Q: How does a nanobody grip a patch of helices and loops where acidic side chains lie among greasy ones, so that covering the hydrophobic surface risks burying charge? The target is antibiotic biosynthesis monooxygenase.

Target sequence: MISRTWHGIVPLEHKQGFEDYLNKTGVSDTMAIQGNRGAYVKIVEQNEWAHFFLCTIWETMDSVNEYAGSNHEIAVTYPEDEQYGLISDPIVIHQEVSSSQNPFI

Starting nanobody: QLQLVESGGGLVQPGGSLRLSCEASGSTSRIIAMAWYRQAPGKQRELVAWIYSNDFINYADSVKGRFTISRDNAKNTVYLQMNSLRPEDTAIYYCAARTLGSDFAYAHWGKGTPVTVSS

Here is the predicted structure of the unmutated complex.
């Protein structure tokens, strides 16, 4: 299985709005794809920023590419990202993981 | 290529209703979500309502309970039923599609259909 972790930050004033947005968009979008095996969000407040981590689990890299396209190392772009003052990490980390490391089992 | 065509916009009084349609044509087999966005003058585009190929549905909080999204798969058409319309719903309404294998969440857009809510 493949773990894909996206990271982005928003100003604290946008934390709640972006949390709702991310759950309704990024989480739902990944879970609509056949090869997805789970999605969860971690949130950490640090200094003046809310840090968001969208953690997703996939059967294969081909399944990841159905979500993210052929350039899977690049973060997926959503139309409303800038209204939350989002600063997205452009590079997305992938790891090969076993089913015992999947937090959804 | 995937094409999206909206219709059904117009002028309506506050409290009125409109039904928007978005017909998808061309390469429709890889669509995983169809969405309605809107953009009011001088404002940023906002996501309003969307429906996934697995029939899961979401709404922006501002329209929840007033707007209903639905789909007719036989016609490759998505509808937005807009009830209890308010002046703040005045915008150009865009249909958008998310397809498999894209690094842009919504890379396919219609030209938009204008909706004006005023007395």
């Amino acid at each position: 299985m493949i773990s894909r972790t996206w990271h982005g930050i928003v100003p604290l004033e946008h934390k709640q709005g972006f949390e709702d947005y991310l759950n309704k968009t990024g989480v739902s979008d990944t879970m609509a794809i056949q090869g997805n095996r789970g999605a969860y969000v971690k949130i950490v407040e640090q200094n003046e920023w809310a840090h968001f981590f969208l953690c997703t689990i996939w059967e294969t890299m081909d399944s990841v590419n159905e979500y993210a396209g052929s350039n899977h190392e690049i973060a997926v772009t959503y139309p409303e990202d800038e209204q939350y003052g989002l600063i997205s990490d452009p590079i997305v980390i992938h790891q090969e993981v076993s089913s015992s490391q999947n937090p959804f089992i | 290529q995937l094409q999206l065509v909206e219709s059904g916009g117009g002028l309506v009084q506050p409290g009125g209703s409109l039904r928007l349609s978005c017909e998808a044509s061309g390469s429709t087999s890889r669509i995983i979500a169809m969405a309605w966005y809107r953009q009011a003058p001088g404002k940023q585009r906002e996501l309003v309502a969307w429906i996934y190929s697995n029939d899961f549905i979401n709404y922006a909080d501002s329209v929840k309970g007033r707007f209903t999204i639905s789909r007719d798969n036989a016609k490759n058409t998505v509808y937005l039923q807009m009830n209890s319309l308010r002046p703040e719903d005045t915008a150009i309404y865009y249909c958008a599609a998310r397809t498999l294998g894209s690094d842009f969440a919504y890379a396919h857009w219609g030209k938009g259909t204008p909706v004006t809510v005023s007395s």

A: In general, it must give polar groups partners while fitting closely around the rest. Every structure and binding outcome here comes from prediction, not measurement. Residues are numbered sequentially along each chain, not by an antibody scheme.

Q: The first round changes the binder's Asp103 to Glu and Ala105 to Leu, both in CDR3. What happens?

A: Both original residues form backbone hydrogen bonds with target Thr77, and Ala105 rests against target Tyr78. Computed binding goes down sharply, with no reliable pose. Leucine may be too bulky here, but neither replacement is tested alone.

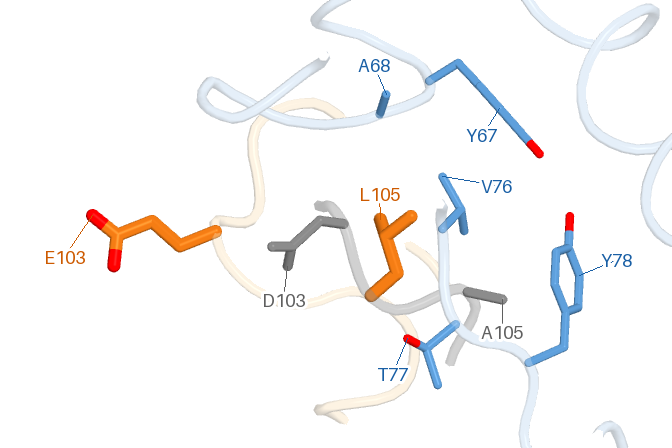
Asp103 to Glu and Ala105 to Leu are overlaid on the earlier pose, with old side chains gray, new ones orange and target residues, including Thr77 and Tyr78, blue. Throughout, dashed lines are the polar contacts of just the one model drawn; the text follows the consensus of the predictions, so the two can differ.

Q: What about Asp103 to Asn by itself?

A: The aspartate pairs with target Thr77 through its backbone. The modelled interface improves, and this variant becomes the template, the design that subsequent replacements build on. Asn103 keeps that bond and adds packing against target Val76. A neutral amide probably sits beside valine more easily than a carboxylate does.

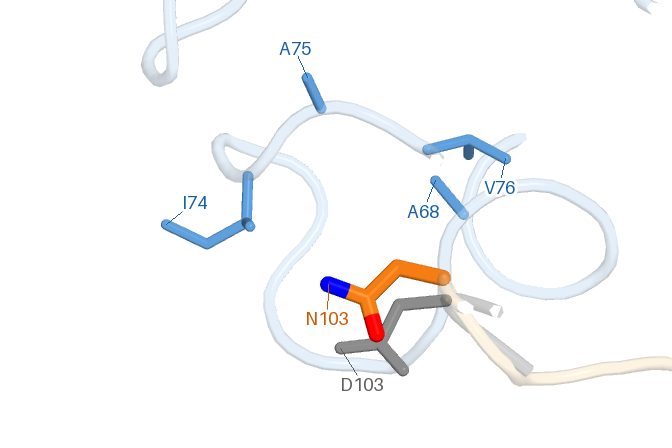
Asp103 to Asn appears beside target Ala68, Ile74, Ala75 and Val76.

Q: And Tyr52 to Val in CDR2, with Gly101 to Arg in CDR3?

A: Tyr52 lies against Ser28, Asp29 and Ala32 on a target helix, hydrogen-bonding to both the side chain and backbone of Asp29. Gly101 makes a backbone hydrogen bond with target Glu66. The calculation strongly disfavors the pair and yields no dependable structure. Either the missing ring or crowding by arginine could be responsible.

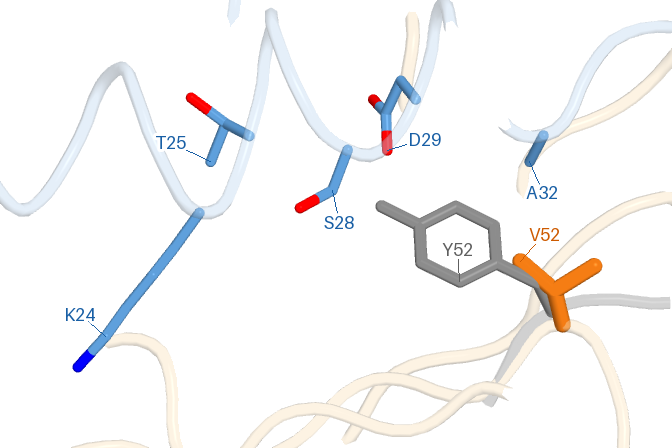
Tyr52 to Val is overlaid on the earlier pose near target Ser28, Asp29 and Ala32.

Q: How do Leu100 to Pro and Ala105 to Glu fare in CDR3?

A: Leu100 contacts target Ile33 and Glu66, while Ala105 meets target Tyr78. Predicted affinity decreases steeply, and the binder's placement is uncertain. Proline might distort the loop, or glutamate might clash with this acidic site.

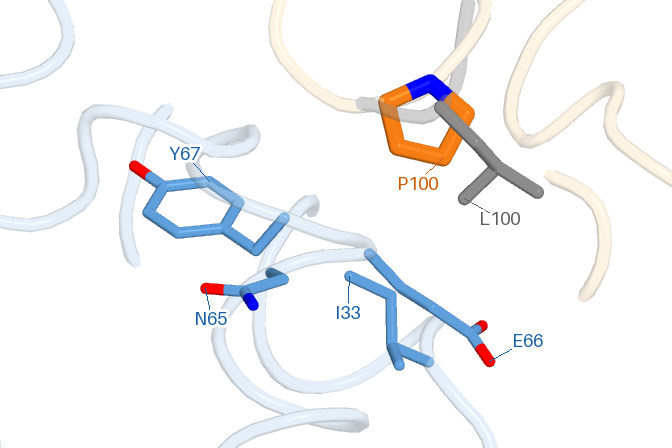
Leu100 to Pro is shown with target Ile33, Glu66 and Tyr67.

Q: What does Tyr52 to Phe do?

A: The tyrosine offers both packing and hydrogen bonding to target Asp29. The modelled interface deteriorates severely, leaving no trustworthy contacts to inspect. Phenylalanine lacks only the hydroxyl, which suggests that this group's hydrogen bonding matters greatly.

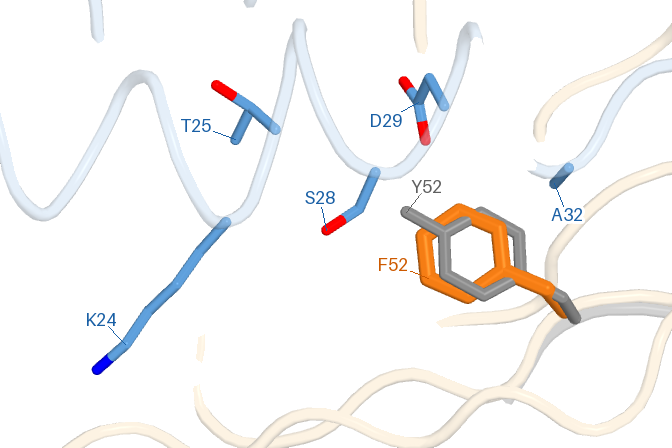
Tyr52 to Phe appears beside target Ser28, Asp29 and Ala32.

Q: And Gly101 to Leu?

A: The glycine bonds to target Glu66, backbone to backbone. This variant is expected to be a much weaker binder, and its pose is unresolved. The loop may need glycine's small size or unusual backbone freedom to make that bond.

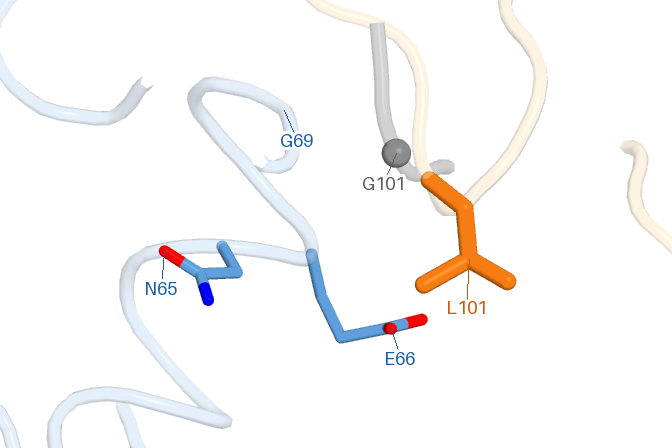
Gly101 to Leu is overlaid on the earlier pose near target Asn65, Glu66 and Gly69.

Q: The next round combines Tyr59 to Phe in CDR2 with Arg98 to Asn in CDR3. What follows?

A: In the template, Tyr59 only grazes target Lys24. Arg98 forms a salt bridge with target Asp29, leans on target Tyr67, and hydrogen-bonds to that residue's backbone and to target Tyr78. Computed binding drops a long way, without a credible pose. Losing the arginine's network seems the likelier cause, though this round cannot separate the two.

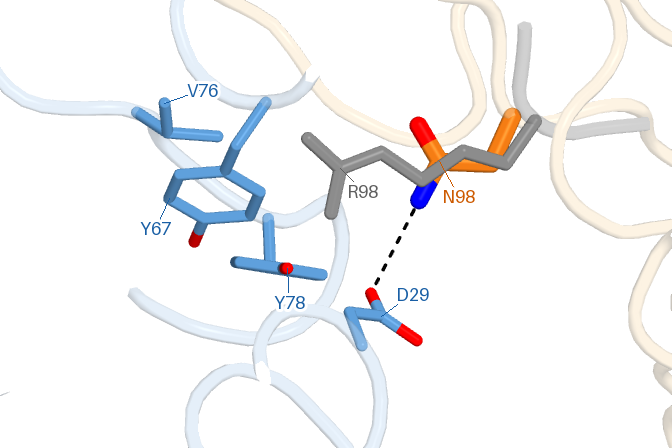
Arg98 to Asn is shown among target Asp29, Tyr67 and Tyr78.

Q: What of Tyr52 to Arg with Asn58 to Arg, both in CDR2?

A: Tyr52 holds the target helix around Asp29, whereas Asn58 just brushes target Lys24 and Ser28. The combination is heavily disfavored by the calculation, and no clear arrangement emerges. Added positive charge apparently cannot make up for the original contacts, even near an acidic residue.

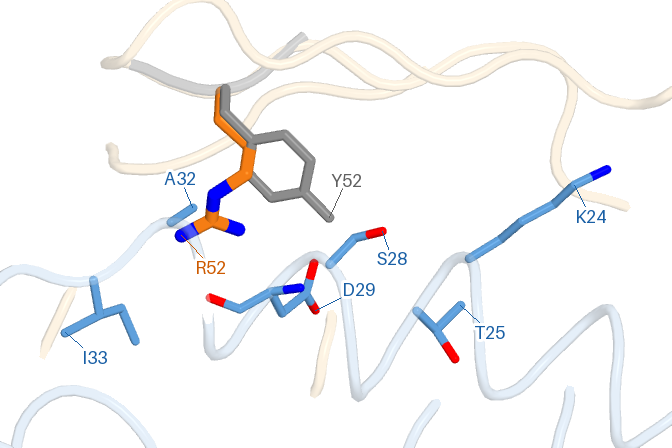
Tyr52 to Arg is overlaid on the earlier pose near target Lys24, Ser28 and Asp29.

Q: How about Tyr52 to Ser?

A: Tyrosine's ring covers target Ser28 and Ala32 while its hydroxyl reaches target Asp29. Predicted affinity decreases greatly, and the new contacts cannot be assigned. Serine also has a hydroxyl, but is probably too short to deliver it.

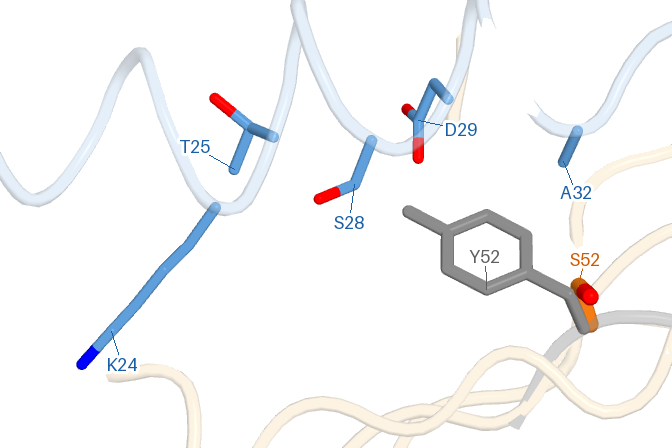
Tyr52 to Ser is overlaid on the earlier pose beside target Ser28, Asp29 and Ala32.

Q: And Arg98 to Glu?

A: The arginine links target Asp29, Tyr67 and Tyr78. The modelled interface deteriorates drastically, with no settled pose. Reversing the charge likely turns attraction to Asp29 into repulsion.

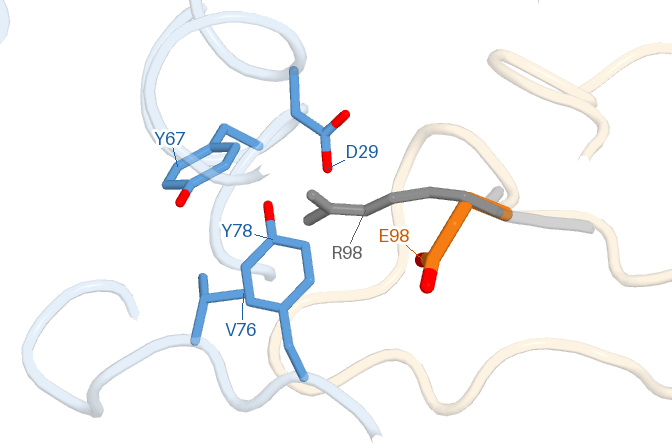
Arg98 to Glu is overlaid on the earlier pose among target Asp29, Tyr67 and Tyr78.

Q: What happens with Tyr52 to Met?

A: The original residue packs along the target helix and bonds to its Asp29. Computed binding falls sharply, and the binder has no convincing placement. Methionine offers hydrophobic bulk, but presumably cannot stand in for a rigid ring tipped with a hydrogen-bond donor.

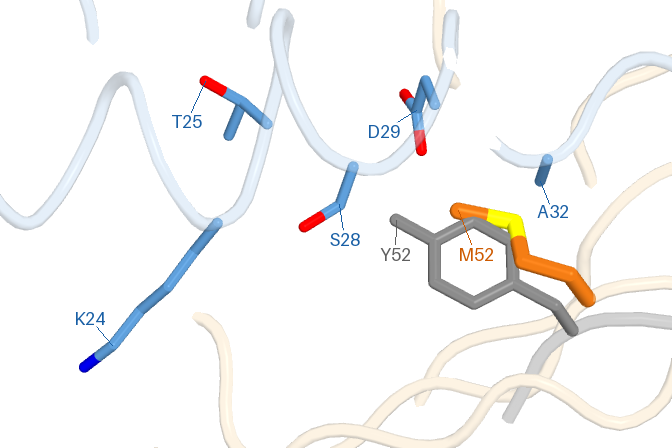
Tyr52 to Met appears beside target Ser28, Asp29 and Ala32.

Q: And Tyr52 to Pro, together with Phe104 to Tyr in CDR3?

A: Tyr52 has its helix contacts, while Phe104 scarcely reaches target Thr77. A far weaker binder is expected, with no reliable geometry. The other results at position 52 point toward the proline, although the effect of Tyr104 is unknown.

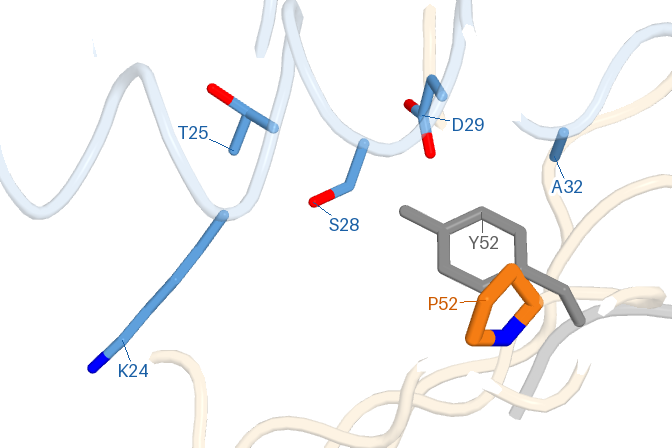
Tyr52 to Pro is shown with target Ser28, Asp29 and Ala32.

Q: In CDR1, what does Ile32 to Trp do?

A: The binder's Ile32 sits against the target's Ile33. Predicted affinity decreases, so the template stays. Trp32 reaches target Asp29, Ile33 and Tyr67, and binder Arg98 gains packing with target Tyr78. However, Arg98 loses its hydrogen bond to the Tyr67 backbone, and binder Leu100 loses its packing against Ile33. The large ring seems to gain contacts at its neighbors' expense.

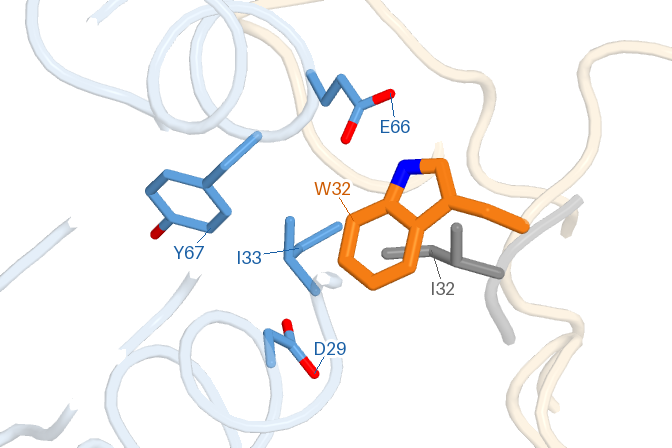
Ile32 to Trp appears among target Asp29, Ile33, Glu66 and Tyr67.

Q: What about Asn54 to Met in CDR2?

A: Asn54 makes only glancing contact with target Ala32. The calculation strongly disfavors the replacement and gives no firm pose. So light a contact does not explain the result.

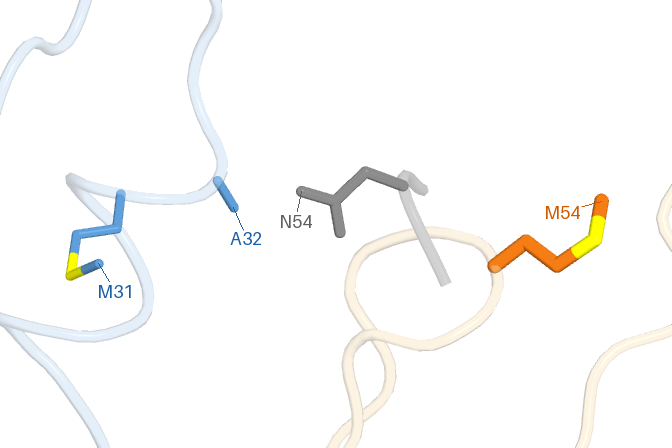
Asn54 to Met is overlaid on the earlier pose near target Met31 and Ala32.

Q: And Arg98 to Gln?

A: Arginine pairs its charge with target Asp29 and hydrogen-bonds to target Tyr67 and Tyr78. Computed binding goes down steeply, leaving the new contacts undefined. Glutamine is polar but shorter and neutral, so this position probably needs arginine's reach, charge or both.

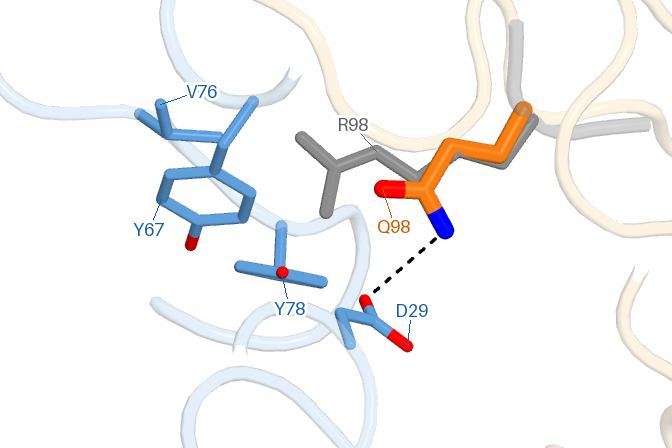
Arg98 to Gln is shown among target Asp29, Tyr67 and Tyr78.

Q: How do Ile32 to Leu in CDR1 and Ser102 to Val in CDR3 fare together?

A: Ile32 rests on target Ile33, and Ser102 skims target Tyr67, Ala68 and Gly69. Predicted affinity increases greatly, and both replacements join Asn103 in the template. Leu32 spreads across target Asp29, Ala32 and Ile33, while Val102 remains in marginal contact.

Elsewhere, binder Tyr52 gains a hydrogen bond to target Ser28, and binder Asp61 no longer lies close to the like-charged target Asp20. Binder Tyr37 loses its packing with target Pro79, and binder Trp50 loses a hydrogen bond to the backbone of target Lys24. Leucine may fit the helix better, but valine could also shape CDR3, so neither earns the credit alone.

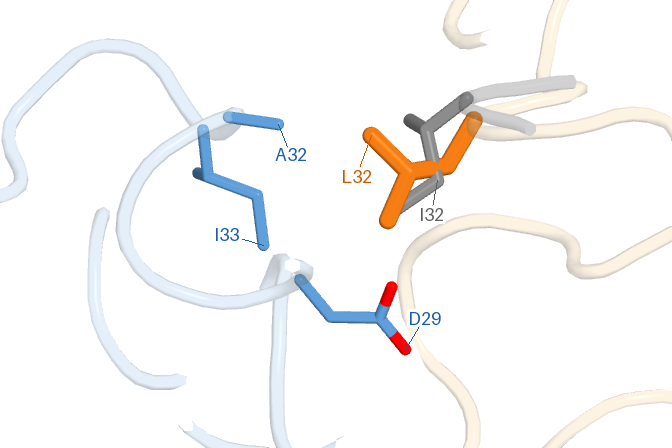
Ile32 to Leu appears beside target Asp29, Ala32 and Ile33.

Q: What does Leu100 to Ile do?

A: The leucine lies against target Ile33 and Glu66. The modelled interface deteriorates, and the replacement is not kept. Ile100 only grazes Glu66, binder Arg30 loses its salt bridge to that residue, and binder Leu32 loses its packing with target Ala32. New contacts from binder Asn54 to target Ala32 and from binder Tyr106 to target Tyr78 do not compensate. Branching nearer the backbone probably fits this spot less well.

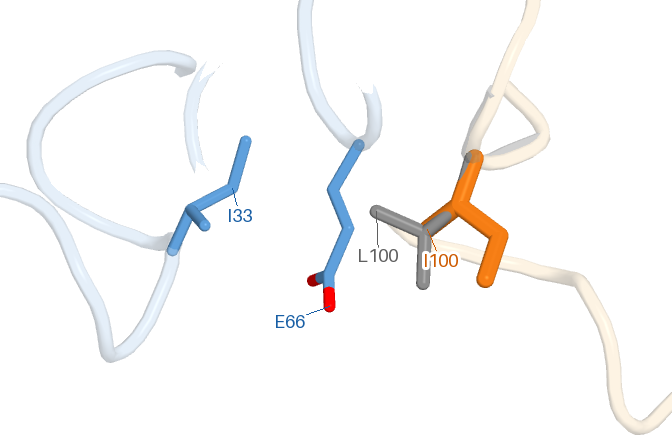
Leu100 to Ile is shown with target Ile33 and Glu66.

Q: Which design ranks highest overall?

A: The one carrying Ile32 to Leu, Ser102 to Val and Asp103 to Asn. Its interface is confidently modelled, and it is expected to be a much stronger binder than the starting nanobody.

Its sequence is: QLQLVESGGGLVQPGGSLRLSCEASGSTSRILAMAWYRQAPGKQRELVAWIYSNDFINYADSVKGRFTISRDNAKNTVYLQMNSLRPEDTAIYYCAARTLGVNFAYAHWGKGTPVTVSS

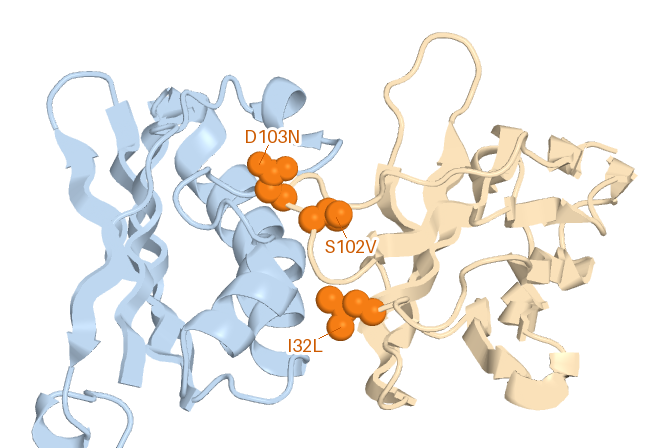
The final complex shows the target in pale blue and the binder in pale orange, with side chains that differ from the start as orange spheres.

Q: What does this target want from a binder?

A: The predictions favor Tyr52 and Arg98 as the binder's partners for target Asp29, one supplying a ring with a hydroxyl, the other a long, positively charged side chain. Around target Ile33, they favor leucine at binder positions 32 and 100, the former assessed only alongside Val102. In CDR3, they favor tiny Gly101, neutral Asn103 and, less certainly, small Ala105, all bonding to the target backbone. Binder Arg30 pairs with target Glu66, and binder Tyr106 and Trp109 cover target Pro79, though no round tests them.

The calculation disfavors every tested substitute for Tyr52 or Arg98, along with tryptophan at 32, methionine at 54, isoleucine at 100, bulk at 101 and negative charge at 103.